# A nanobody against a Digenea UspA domain protein

How does a binder grip a surface that mixes hydrocarbon, amides and charge across helix, loop and strand? On this UspA domain-containing protein from Digenea, the problem is to cover the greasy side chains without leaving their polar neighbours unpartnered. All structures and effects on binding here come from computation, not experiment.

Target sequence: MSRRLSTFSKVPPIGSRSVLIAIDGSEHSKKAFDYYVNWLHRPDDSVTIYHAVEPVSLPTLSLSSPMANVKRVRELENDYSAECLRHNLIYQFLYESVEHIGASIIQQVEKYEVRLIVIGSRGLGAIKRTIMGSVSDYVVHHANTAVCVVPSIDEVECTS

Starting nanobody, numbered sequentially along the chain like the target: QVQLQESGGGLVQAGGSLRLSCAASGSISSDSDSGWYRQAPGKEREFVAAILSSGGTDYADSVKGRFTISRDNAKNTVYLQMNSLKPEDTAVYYCAVFLPSGIFQRYWGQGTQVTVSS

Initially, the binder's D33, F47, A50 and F98 surround the target's helical L85. CDR2 follows that helix from target N78 to R86, while CDR3 reaches the loop at N88 and the strands beyond.

## Step 1: D58->L/F104->P

With D58->L/F104->P, predicted binding improves over the starting design. In CDR2, position 58 trades a salt bridge with target R86 for packing against A82 and R86, whose long aliphatic stem can accommodate leucine. In CDR3, phenylalanine spanned target P12, S46, V47, Y91 and Q92; proline sits more compactly on I90, Y91 and Q92. The binder shifts, and its R106 pairs with target D44. The substitutions share the credit, and both enter the running best.

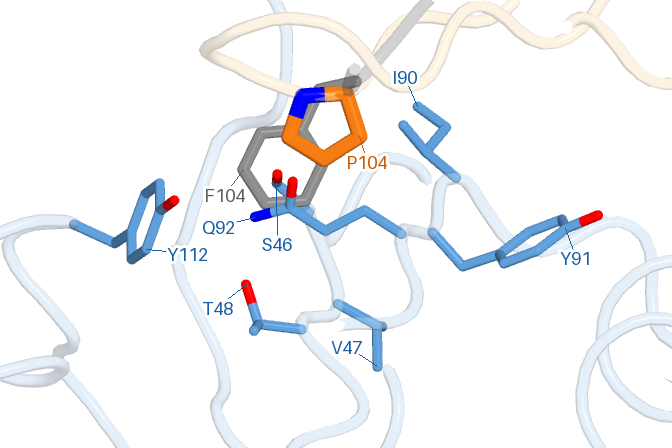
F104->P near target I90, Y91 and Q92, with the old side chain gray, the new one orange and target residues blue. Here and below, any dashes link polar atoms that lie close in one sampled model; the text goes by what most predictions agree on, which may be fewer bonds.

## Step 2: D33->N

The D33->N variant performs better than the running best in the model and replaces it. Either side chain at this CDR1 position packs on target L85 and hydrogen-bonds to Y91, so I suspect a neutral amide is simply cheaper to bury beside leucine. Packing against Y91 also passes from the binder's F98 to P100.

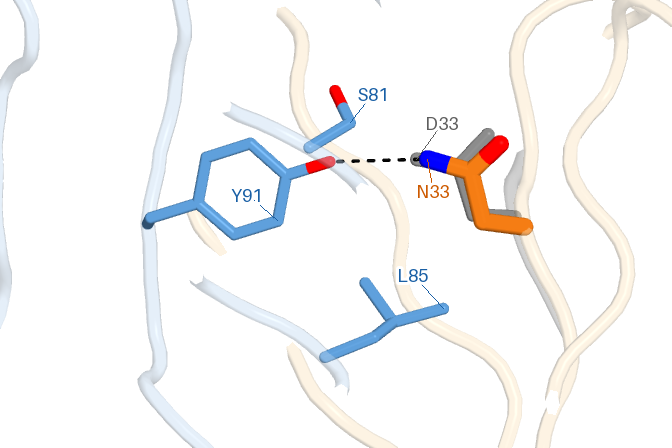
D33->N with target S81, L85 and Y91.

## Step 3: L52->A/R106->I

One would expect L52->A/R106->I to bind far more weakly than the running best. No reliable pose emerges. CDR2's L52 had covered target N78, S81 and A82, while CDR3's R106 hydrogen-bonded to the side chain and backbone of N88. Alanine lacks the reach and isoleucine the donors, so either could be responsible.

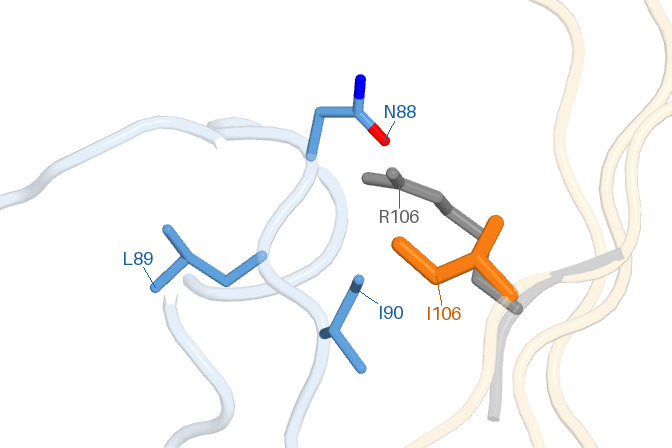
R106->I superposed on the earlier pose, near target N88, L89 and I90.

## Step 4: N33->T/S54->Q/G102->D/P104->Q

N33->T/S54->Q/G102->D/P104->Q is also predicted to bind far more weakly than the running best. Binder positions 33 and 54 lose their hydrogen bonds to target Y91 and N78. Q104 leaves the I90–Q92 stretch to graze K10–P12, and D102 only brushes Q92. A new salt bridge from binder D31 to target R74 apparently cannot compensate in the shifted pose.

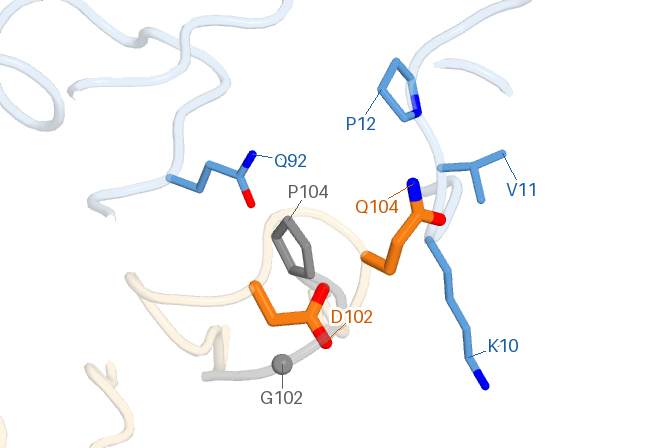
P104->Q and G102->D near target K10, V11, P12 and Q92, with the old binder superposed on the new pose.

## Step 5: G56->S/L99->M/P100->A/S101->I

Against the running best, G56->S/L99->M/P100->A/S101->I likely wins on binding. S56 gives CDR2 another hydrogen bond to target N78. In CDR3, P100 had packed on target Y91 and made a backbone hydrogen bond with F93; A100 rests on Q92 instead, and binder F98 returns to Y91. M99 and I101 make no persistent contact. The new hydrogen bond is an attractive explanation, but nothing isolates it. All four substitutions are carried forward.

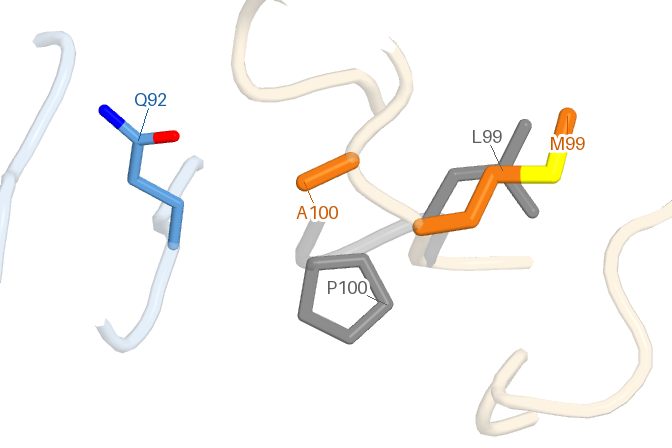
P100->A and L99->M near target Q92, with the old binder superposed on the new pose.

## Step 6: L52->Y

When L52->Y is applied to the running best, binding should weaken. Tyrosine packs on target S81 and L85 and hydrogen-bonds to the A82 backbone. However, the pose moves, binder A50 leaves L85, and S54 and S56 both release N78. The ring seems too large to sit where leucine does.

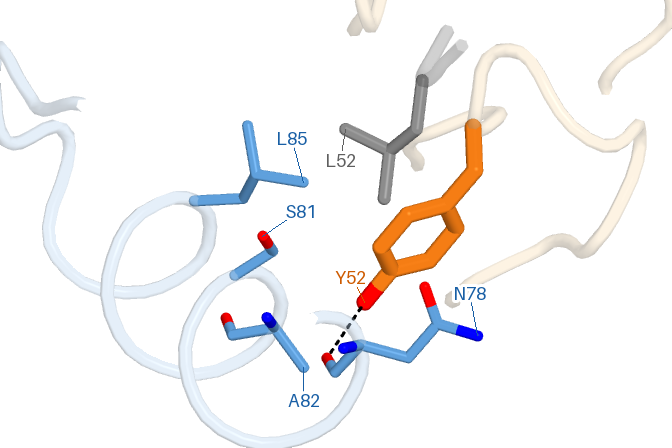
L52->Y with target N78, S81, A82 and L85.

## Step 7: L52->G

With L52->G, computed binding deteriorates sharply from the running best. Glycine offers nothing to replace leucine's packing. The hydrogen bonds from binder S54 and S56 to target N78 disappear, as does that from the Y59 backbone to R86. I infer that leucine seats CDR2 against the helix, a job needing some bulk but not too much.

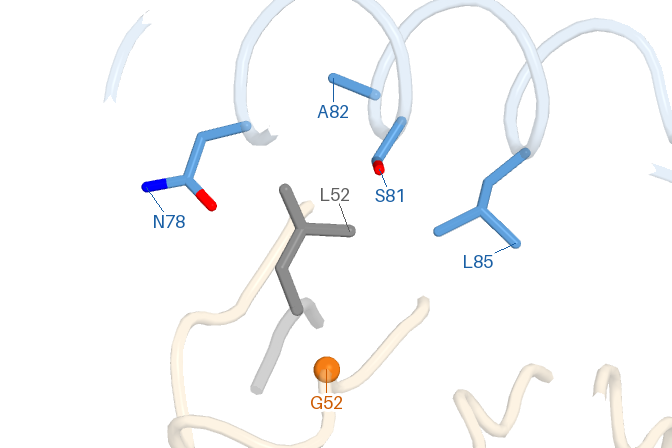
L52->G with target N78, S81, A82 and L85.

## Step 8: L58->D/F98->H/A100->S/Q105->R

The L58->D/F98->H/A100->S/Q105->R variant performs worse than the running best in the model. D58 restores the salt bridge to target R86 at the expense of leucine's packing. The smaller, more polar H98 keeps target L85 but loses N88 and Y91, and binder P104 slips off I90. S100 still meets target Q92, and position 105 still only skims I90. Lost packing plausibly outweighs the recovered charge pair.

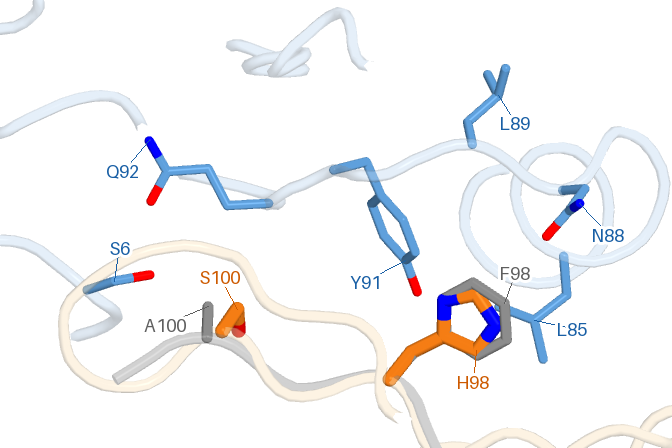
F98->H and A100->S near target L85, N88, Y91 and Q92, with the old binder superposed on the new pose.

## Step 9: S56->D/G102->T

One would expect S56->D/G102->T to bind about as tightly as the running best, which stays in place. Aspartate preserves serine's hydrogen bond to target N78, and CDR3 position 102 remains peripheral, just brushing target Y112. Binder F98 loses Y91 without evident net cost.

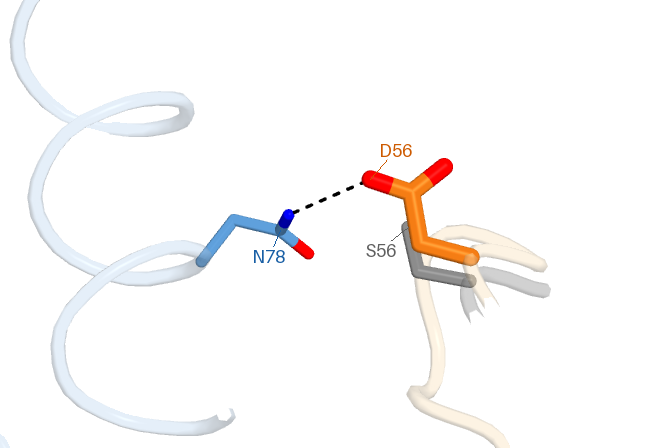
S56->D beside target N78.

## Step 10: P104->V

P104->V is predicted to bind far more weakly than the running best. Valine meets the same target residues as proline, I90, Y91 and Q92. The pose shifts, adding hydrogen bonds from binder G102 to target Q92 and R106 to the L89 backbone, while binder L52, F98 and A100 lose packing. These contacts hardly explain so large a drop; proline's ring may hold CDR3 in a useful shape.

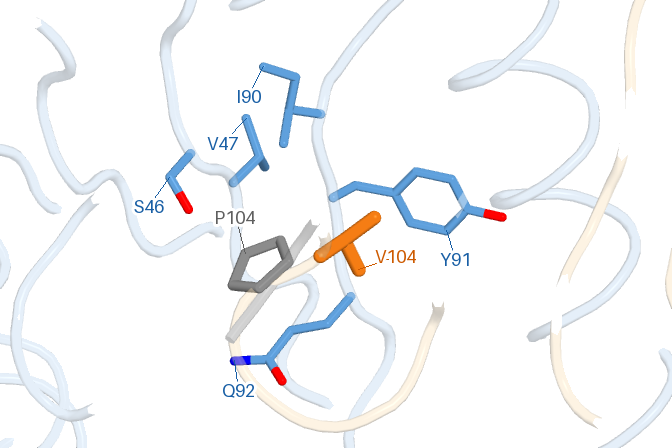
P104->V with target S46, V47, I90, Y91 and Q92.

## Step 11: N33->Y/A100->Y

Against the running best, N33->Y/A100->Y likely loses on binding. Y33 abandons target L85, stacking its bulk against Y91 and hydrogen-bonding to E77 instead. Y100 reaches target Y112 rather than Q92. The larger side chains seem to displace the binder, whose A50 leaves target L85 and whose S54 releases N78.

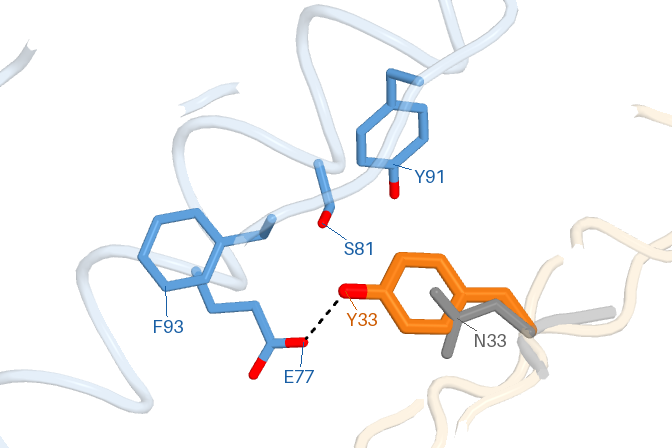
N33->Y near target E77, S81, Y91 and F93, with the old binder superposed on the new pose.

## Step 12: S34->K/L52->H/Y59->H/R106->K

With S34->K/L52->H/Y59->H/R106->K, binding should weaken relative to the running best. K106 retains arginine's hydrogen bonds to target N88, but H52 exchanges leucine's packing for a hydrogen bond to E77. H59 only grazes target R86, and K34 in CDR1 loses serine's faint touch on L85. The pose shifts, loosening binder S54 and F98. Position 52 is my suspect, given steps 6 and 7.

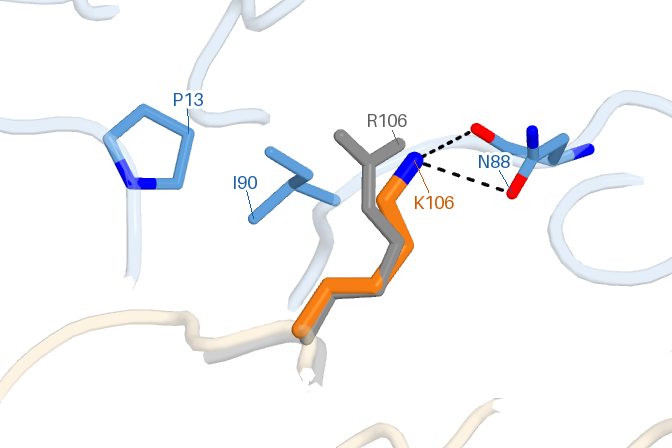
R106->K with target P13, N88 and I90.

## Step 13: S54->E/L58->H/P104->L/R106->T

With S54->E/L58->H/P104->L/R106->T, predicted binding falls far below the running best. The model cannot place this binder with confidence. The replaced residues held target N78, R86, N88 and the I90–Q92 stretch, so the whole site is disturbed and blame cannot be apportioned.

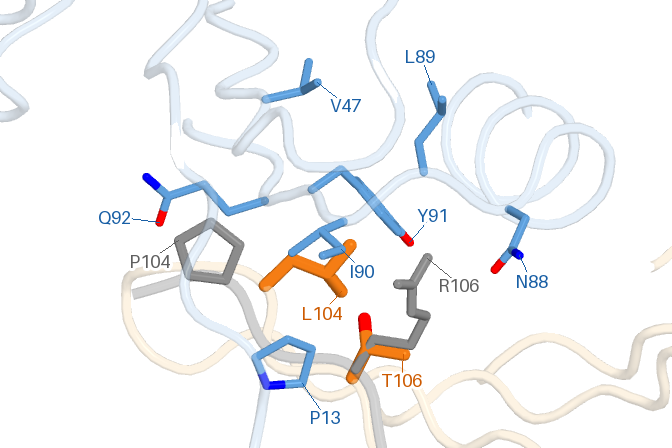
P104->L and R106->T superposed on the earlier pose, near target N88, I90, Y91 and Q92.

## Step 14: Y59->E

The Y59->E variant performs on par with the running best in the model and is not retained. CDR2's Y59 hydrogen-bonded to target R86 through its backbone; glutamate only grazes R86, forming no salt bridge. Binder F98 also lets go of target Y91. Neither lost contact appears essential.

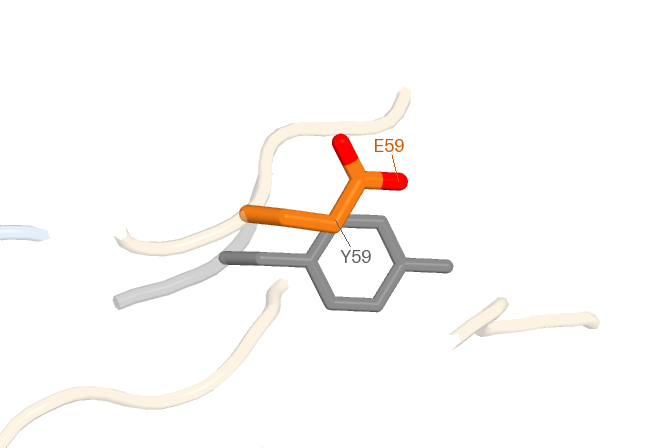
Y59->E, with no target residue near enough to draw.

## Step 15: N33->G/P104->R

One would expect N33->G/P104->R to bind far more weakly than the running best. There is no trustworthy pose to inspect. Glycine removes the amide that bonded to target Y91, while arginine puts a long, flexible cation where proline packed. Either could be costly.

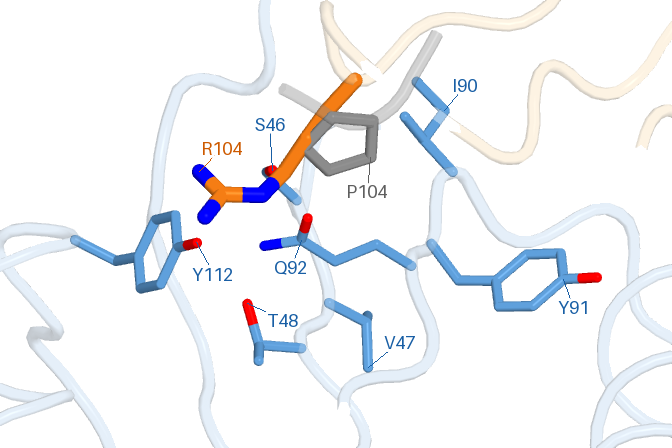
P104->R superposed on the earlier pose, near target V47, I90, Y91 and Q92.

## Step 16: S54->H/S56->Y/P104->G/Y107->H

S54->H/S56->Y/P104->G/Y107->H is predicted to bind far more weakly than the running best. H54 keeps a hydrogen bond to target N78 and adds packing on R74 and E77, while Y56 packs on N78 instead of bonding to it. G104 loses proline's contacts, and CDR3 position 107 remains uninvolved. In the shifted pose, binder N33 leaves target L85 and Y91. The result fits a need for proline without isolating it.

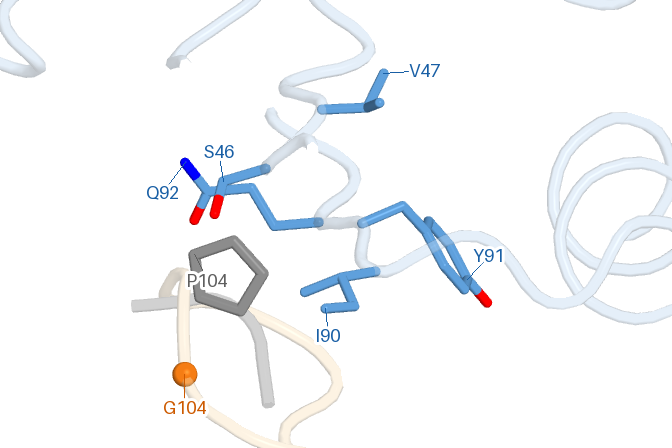
P104->G with target S46, V47, I90, Y91 and Q92.

## What the target wants

The best design is that of step 5, carrying D33->N/G56->S/D58->L/L99->M/P100->A/S101->I/F104->P. It has a confidently modelled interface and is predicted to bind far better than the start.

Final sequence: QVQLQESGGGLVQAGGSLRLSCAASGSISSDSNSGWYRQAPGKEREFVAAILSSGSTLYADSVKGRFTISRDNAKNTVYLQMNSLKPEDTAVYYCAVFMAIGIPQRYWGQGTQVTVSS

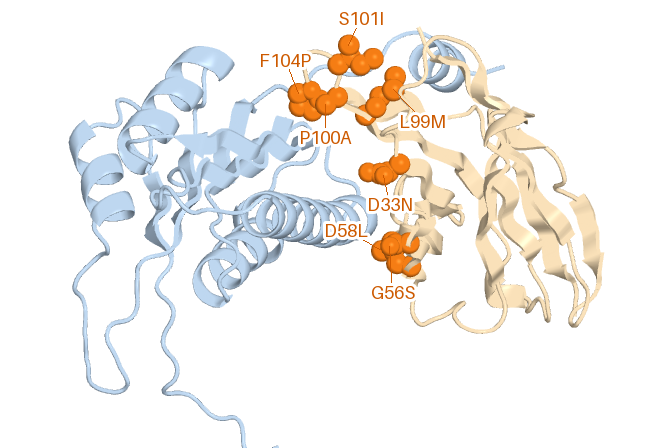
The final complex, target pale blue and binder pale orange, with side chains that differ from the start as orange spheres.

The predictions favor surrounding target L85 with the binder's F47, A50, F98 and a neutral N33 that also hydrogen-bonds to Y91. Along the helix, they favor a mid-sized aliphatic L52, small polar partners for target N78 at 54 and 56, and L58 against A82 and R86, although L58 is never tested alone.

Target N88 is held by framework Y37 and W108 and a long hydrogen-bond donor at binder 106. Against target I90–Q92 the predictions favor P104: every variant replacing it fares far worse, even with valine as the only change. Binder positions 56, 59 and 102 tolerate the acidic or small polar replacements of steps 9 and 14.

The predictions argue against shrinking or enlarging L52, replacing P104, and adding bulky side chains whose new contacts come at the cost of the existing hold on target L85 and N78.